Interviewer: The target is an RNA-binding protein, or possibly one domain of it: MPFRMEDMKEMWPKGSRITIVKHNHNILFGKIICYSGDKLVFKDDEGDEYFIYPHSIKYVISEGVIHIAIQRD

The starting minibinder is: ETIWLSLARNGDGSDGKKDTYRITVKVDGEPPQVFDFDSGNPEDIKSVAKSIVKLAIKYKSKTFLKKLVDFLEDNFSDEVVEKFKEFFKKL

Computed backbone of the complex, before any changes:
Amino acid sequence: MPFRMEDMKEMWPKGSRITIVKHNHNILFGKIICYSGDKLVFKDDEGDEYFIYPHSIKYVISEGVIHIAIQRD
Amino acid sequence: ETIWLSLARNGDGSDGKKDTYRITVKVDGEPPQVFDFDSGNPEDIKSVAKSIVKLAIKYKSKTFLKKLVDFLEDNFSDEVVEKFKEFFKKL
Repeated sequence: MPFRMEDMKEMWPKGSRITIVKHNHNILFGKIICYSGDKLVFKDDEGDEYFIYPHSIKYVISEGVIHIAIQRD
Repeated sequence: ETIWLSLARNGDGSDGKKDTYRITVKVDGEPPQVFDFDSGNPEDIKSVAKSIVKLAIKYKSKTFLKKLVDFLEDNFSDEVVEKFKEFFKKL
């Protein structure tokens, strides 16, 4: 159902600039610093760092393109 | 197995120009399927809706269609979304 870590690592390696739209409607603009355990470390454009679980992500926007992942059973 | 769904706007944003969009559906091990459409053209919407239903049947995934409708609702006007829904209902 949600994004998976392995899919995100392949699509957006560390250093990728993306926009994260969360299910709670928060929007983060910034870069992926690294993938750590079951979370990604994200640094927003204001320099704040976040631990983000992939299941909290509704969309990723990368280079103007909106992406979602849909899991088949 | 992950189905990737993406949306891009192809229009240049000029006034008086049609807004065209590209929906891409990608499953690992298959070539991406690309659907270009003008959101103001009901025939384009019909064509894309037909293709989406065929993909939902191919993937045997109620979740795919539900997620696609949610995606459309977030990214298009209610008028456009209702047109997709009308064609989904007929198909």

Designer: No experiment stands behind these structures or binding outcomes; all are predictions.

Interviewer: Are F to H at position 64 and K to R at position 67 tolerated in the binder without loss of affinity?

Designer: No, predicted affinity falls sharply. In the starting design, both residues lie in the second helix against target I70, and K67 also meets target M1. The variant cannot be placed reliably. Polar histidine may suit that hydrophobic patch poorly, but either substitution could be responsible.

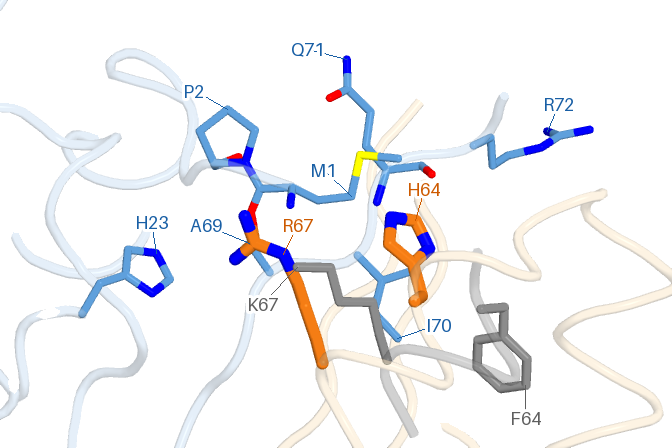
K to R at 67 and F to H at 64 near target M1 and I70, with old side chains gray, new ones orange and target residues blue. Dashes in these pictures mark polar contacts in a single prediction; only those that persist from model to model count as bonds in the text.

Interviewer: What is the net effect of E to N at position 1, T to E at 2, L to Y at 7 and F to Y at 64?

Designer: A large predicted loss, with no dependable binding mode. Binder E1 loses the charge for its salt bridge to target R72. T2 normally hydrogen-bonds to target D7 and Q71, and D7 might repel glutamate. The tyrosines add polar bulk beside target I66 and I70.

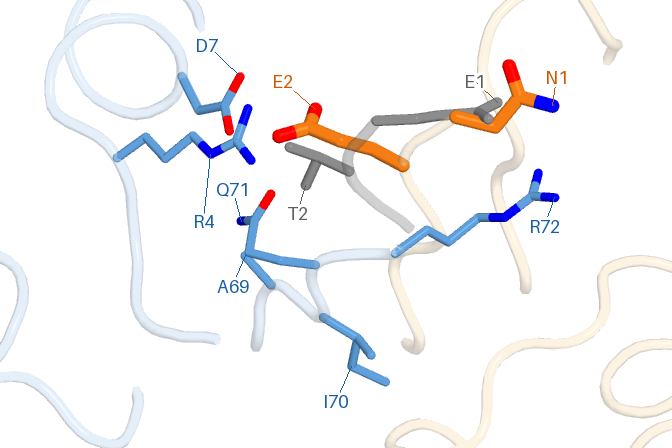
T to E at 2 and E to N at 1, overlaid on the earlier pose near target D7, Q71 and R72.

Interviewer: Will L to F at position 5, L to I at 7, A to S at 8 and F to L at 64 let the binder engage more strongly?

Designer: No, much less strongly in the prediction. The binder's first strand keeps its backbone hydrogen bonds to target I66 and I68, and S8 settles against target V65. However, positions 5 and 7 lose side-chain contact with target I70 and I66, respectively, and binder D74 leaves target Y59. Strand pairing alone seems insufficient.

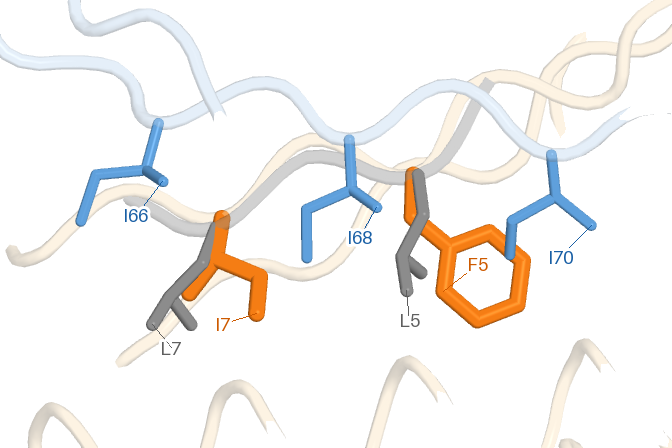
L to F at 5 and L to I at 7 beside target I66, I68 and I70.

Interviewer: Does affinity survive W to F at position 4 with S to G at 6?

Designer: No, it is predicted to plunge, and the docking becomes uncertain. Binder W4 fills a largely hydrophobic site including target F3, M11 and W12, while S6 rests against target H67. Phenylalanine probably fills less of that site, and glycine may loosen the strand.

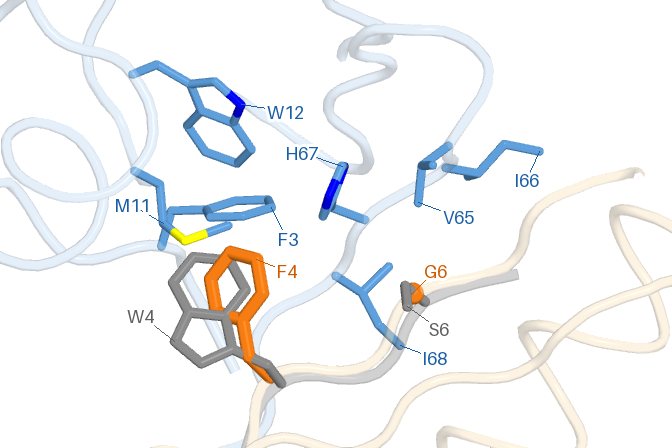
W to F at 4 and S to G at 6 near target F3, M11, W12 and H67.

Interviewer: What follows from I to F at position 3, L to Y at 5, A to Q at 8 and D to E at 74?

Designer: A steep loss in computed binding, with no trustworthy pose. Binder I3 and L5 pair with target I70 and I68, where rings may crowd the interface. Lengthening D74 could also disturb its salt bridge to target K58.

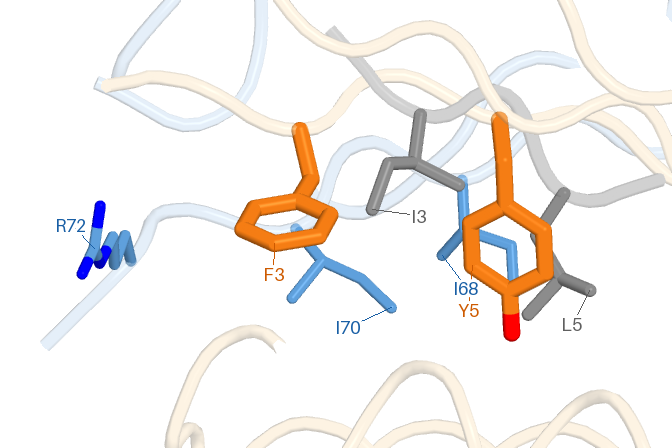
L to Y at 5 and I to F at 3 beside target I68, I70 and R72.

Interviewer: Will W to Y at position 4, L to S at 5, L to Y at 7 and F to M at 71 tighten binding?

Designer: No, predicted binding is far weaker, and the complex is unresolved. The binder's strand gains hydroxyls where it had hydrophobic contacts, and its second helix loses the ring against target Y59, I66 and I68. Their contributions cannot be separated here.

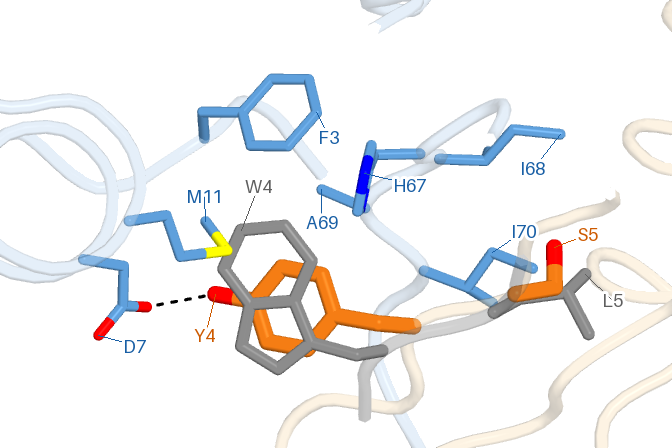
W to Y at 4 and L to S at 5 near target F3, M11, I68 and I70.

Interviewer: Are I to Y at position 3 and Y to D at 59 tolerated?

Designer: No, expected affinity drops heavily, leaving no credible placement. Both binder residues originally touch target R72, with Y59 reaching from the first helix. Aspartate might seem a good partner for arginine, but this combination shows no benefit.

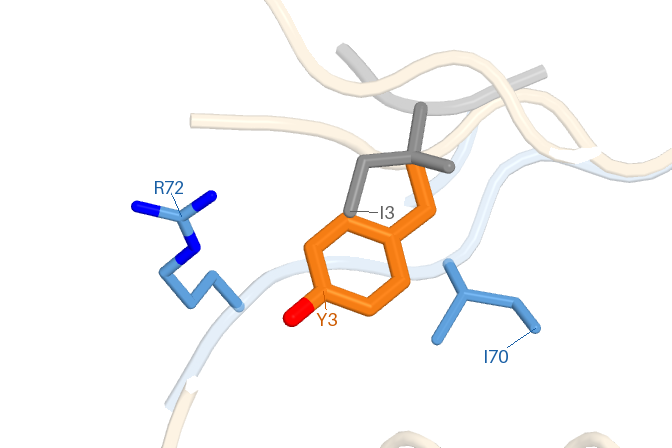
I to Y at 3 beside target I70 and R72.

Interviewer: What is the net effect of L to N at position 5 and T to V at 63?

Designer: A large modelled loss, without a reliable pose. Binder T63 only grazes the target, whereas L5 lies against target I68 and I70. Burying a polar amide there is the likelier problem.

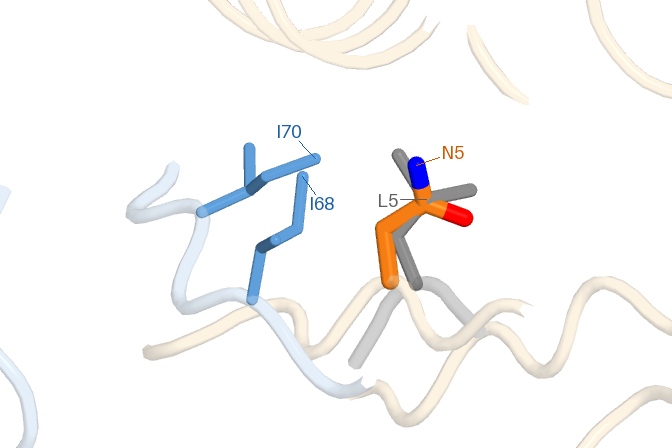
L to N at 5 beside target I68 and I70.

Interviewer: Will T to S at position 2 and F to G at 71 strengthen engagement?

Designer: No, it is predicted to weaken greatly, with no convincing arrangement. Serine lacks threonine's methyl beside target A69, and glycine removes the whole side chain facing target Y59, I66 and I68, possibly destabilizing the helix too.

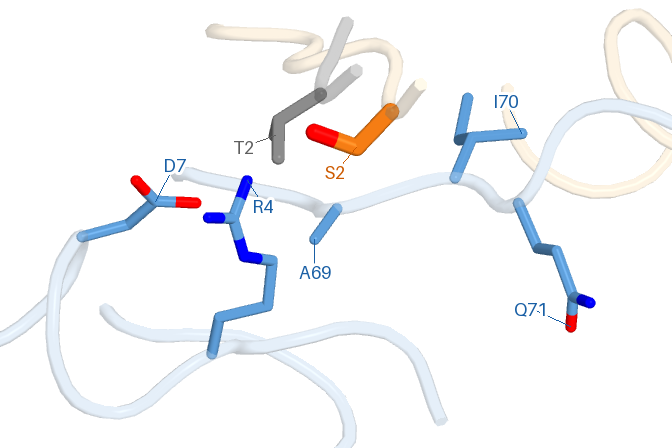
T to S at 2 near target D7, A69 and Q71.

Interviewer: Are L to V at position 5 and E to K at 79 tolerated?

Designer: Yes, and predicted affinity even improves, making this the incumbent. V5 keeps the backbone bonding and side-chain contact with target I68, though it no longer reaches I70. Valine favors strands, which may help, but K79, away from the target in the third helix, could also contribute.

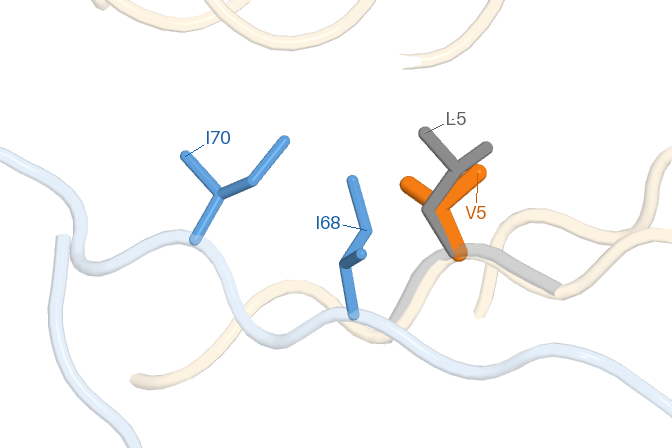
L to V at 5 beside target I68 and I70.

Interviewer: What happens when the incumbent takes E to N at position 1 and L to V at 7?

Designer: A large loss in predicted binding. Both backbone pairings persist, but N1 forfeits the salt bridge to target R72, and binder F71 and D74 lose close packing with target Y59. The missing charge is a plausible cause, though not an isolated one.

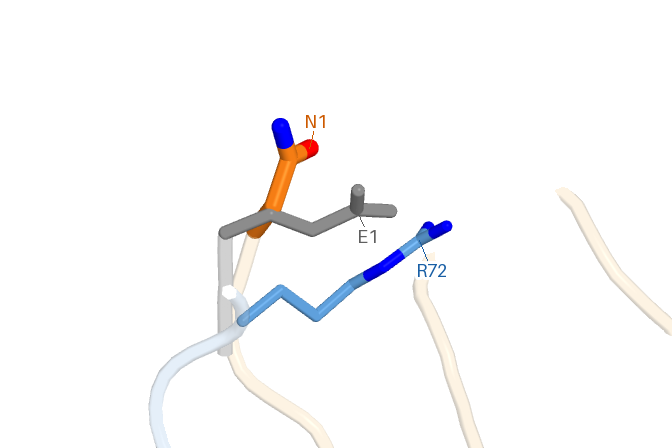
E to N at 1 beside target R72.

Interviewer: Will I to V at position 3 and Y to H at 59 make the binder hold more strongly?

Designer: No, far less strongly by prediction. Shorter V3 loses the side-chain contact that I3 makes with target I70 in the incumbent, while H59 still touches and hydrogen-bonds to target R72. These modest shifts do not fully explain the drop.

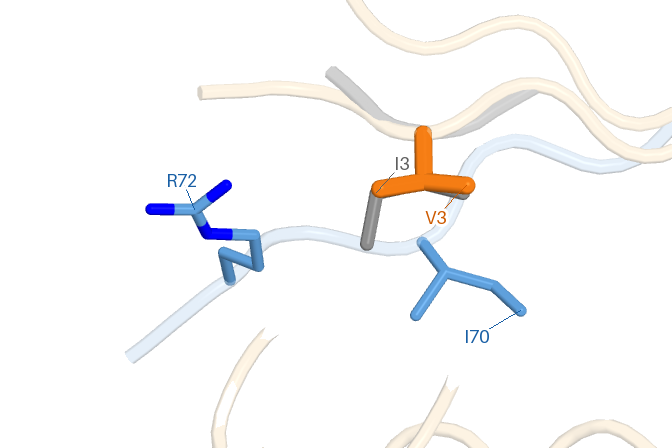
I to V at 3 beside target I70 and R72.

Interviewer: Is affinity kept with T to D at position 2, A to N at 8, K to R at 67 and D to L at 70?

Designer: No, computed affinity collapses and the pose is uncertain. Binder positions 8 and 70 only brush the target. As in an earlier variant, an acid at 2 would face target D7 and arginine replaces K67, so both remain suspects.

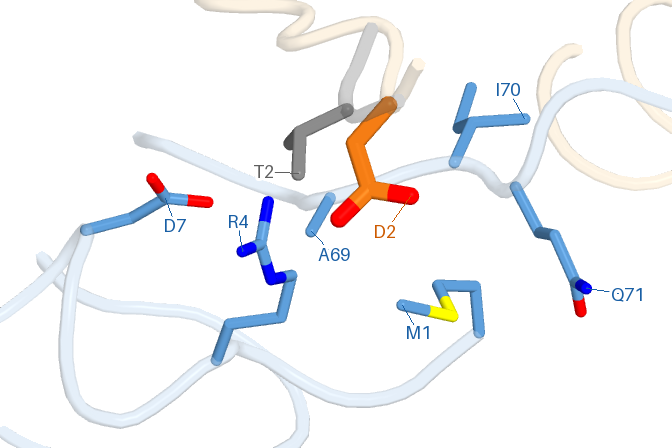
T to D at 2 near target R4, D7 and Q71.

Interviewer: What is the net effect of F to V at position 71 and V to A at 80?

Designer: Essentially none is predicted, so the incumbent stays. V71 still meets target Y59, I66 and I68, binder N75 gains a hydrogen bond to target Y59, and position 80 stays off the interface. A ring at 71 appears dispensable.

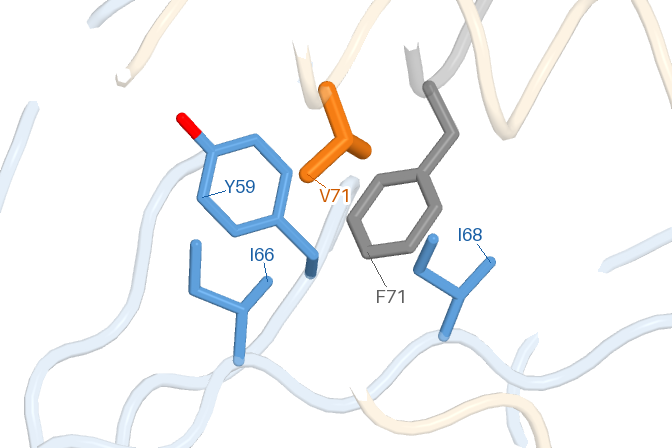
F to V at 71 beside target Y59, I66 and I68.

Interviewer: Will A to S at position 8, Y to L at 59, E to L at 86 and L to Q at 91 strengthen binding?

Designer: Yes, predicted binding is stronger, and all these substitutions join the incumbent. S8 sits against target V65, which alanine only skims. L59 keeps the backbone hydrogen bond to target R72 without tyrosine's packing. Positions 86 and 91 make no lasting target contact, and no single substitution can take the credit.

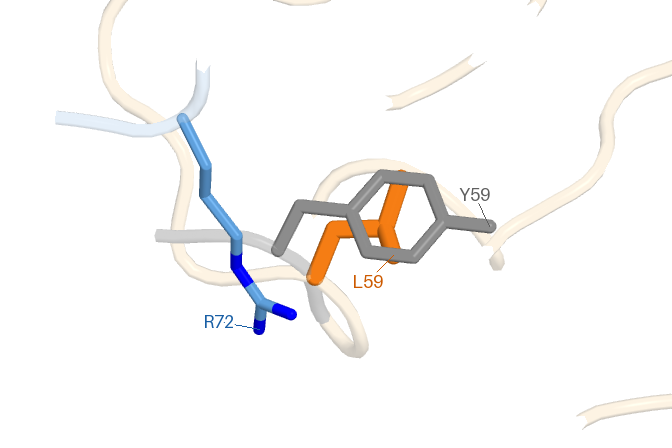
Y to L at 59 beside target R72.

Interviewer: Are T to S at position 2 and F to N at 71 tolerated?

Designer: No, much of the predicted affinity is lost. S2 gives up the hydrogen bonds to target D7 and Q71, while N71 keeps target I68 but loses Y59 and I66. Threonine's branch may orient its hydroxyl, and asparagine probably suits a hydrophobic patch poorly.

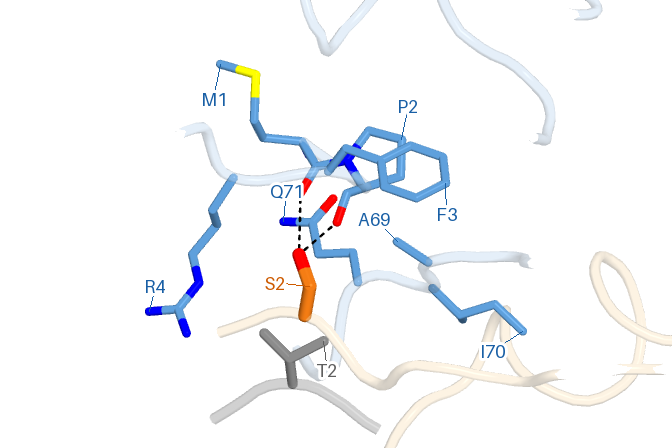
T to S at 2 near target R4, A69 and Q71.

Interviewer: What comes of K to T at position 67 and K to H at 90?

Designer: No real change in modelled binding, and neither is kept. T67 still touches target M1 and I70, suggesting that lysine's charge is unnecessary there. Position 90 remains clear of the target.

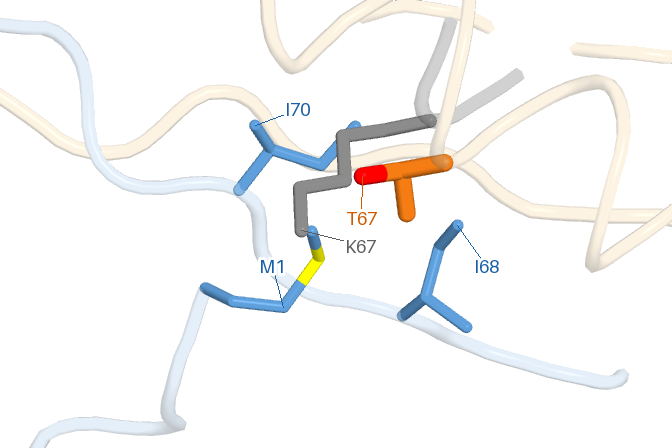
K to T at 67 beside target M1 and I70.

Interviewer: Will L to I at position 68 and F to M at 71 let it engage more strongly?

Designer: No, about as strongly in the prediction, so the incumbent stands. M71 keeps target I66 and I68 but not Y59, and the binder's new isoleucine just grazes target I68. Another nonpolar side chain apparently serves at 71.

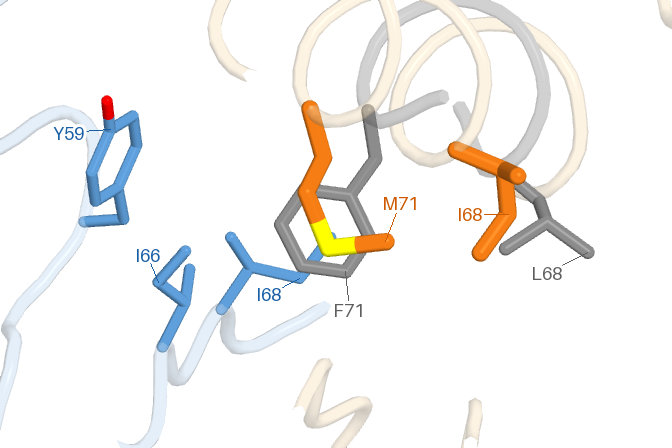
F to M at 71 and L to I at 68 near target Y59, I66 and I68.

Interviewer: Are E to F at position 1, V to L at 5, S to T at 6 and D to A at 74 tolerated?

Designer: No, predicted affinity falls steeply, with no dependable pose. The binder loses the acids that pair with target R72 and K58, probably the main cost, while its strand also changes beside target H67 and I68.

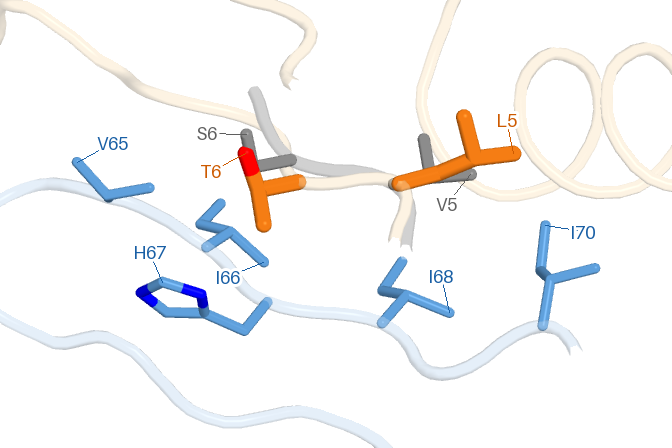
V to L at 5 and S to T at 6 near target H67, I68 and I70.

Interviewer: Which design is best overall, and what does this target want?

Designer: The predicted best carries V5, S8, L59, K79, L86 and Q91, and has a confidently modelled interface: ETIWVSLSRNGDGSDGKKDTYRITVKVDGEPPQVFDFDSGNPEDIKSVAKSIVKLAIKLKSKTFLKKLVDFLEDNFSDKVVEKFKLFFKKQ

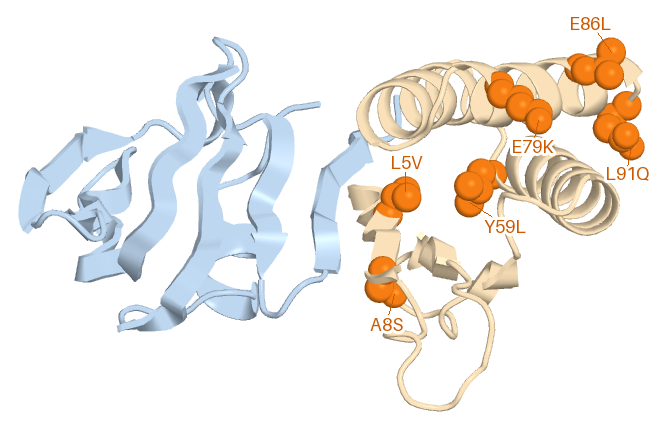
The final complex, with target pale blue, binder pale orange and side chains differing from the start as orange spheres.

The predictions favor a binder strand paired with target I66, I68, I70 and R72. Along it, they favor T2 for hydrogen bonds to target D7 and Q71, I3 and L7 as aliphatic contacts, W4 against target F3, M11 and W12, and compact, hydrophobic V5. From the second helix, F64 covers target I70, position 67 accepts lysine or threonine, and 71 accepts phenylalanine, valine or methionine. The acids E1 and D74 complement target R72 and K58.

They disfavor variants that remove those acids, replace T2 or W4, put rings at 3, 5 or 7, make 5 or 71 polar, or put glycine at 71. Because substitutions come in combination, each preference remains an inference.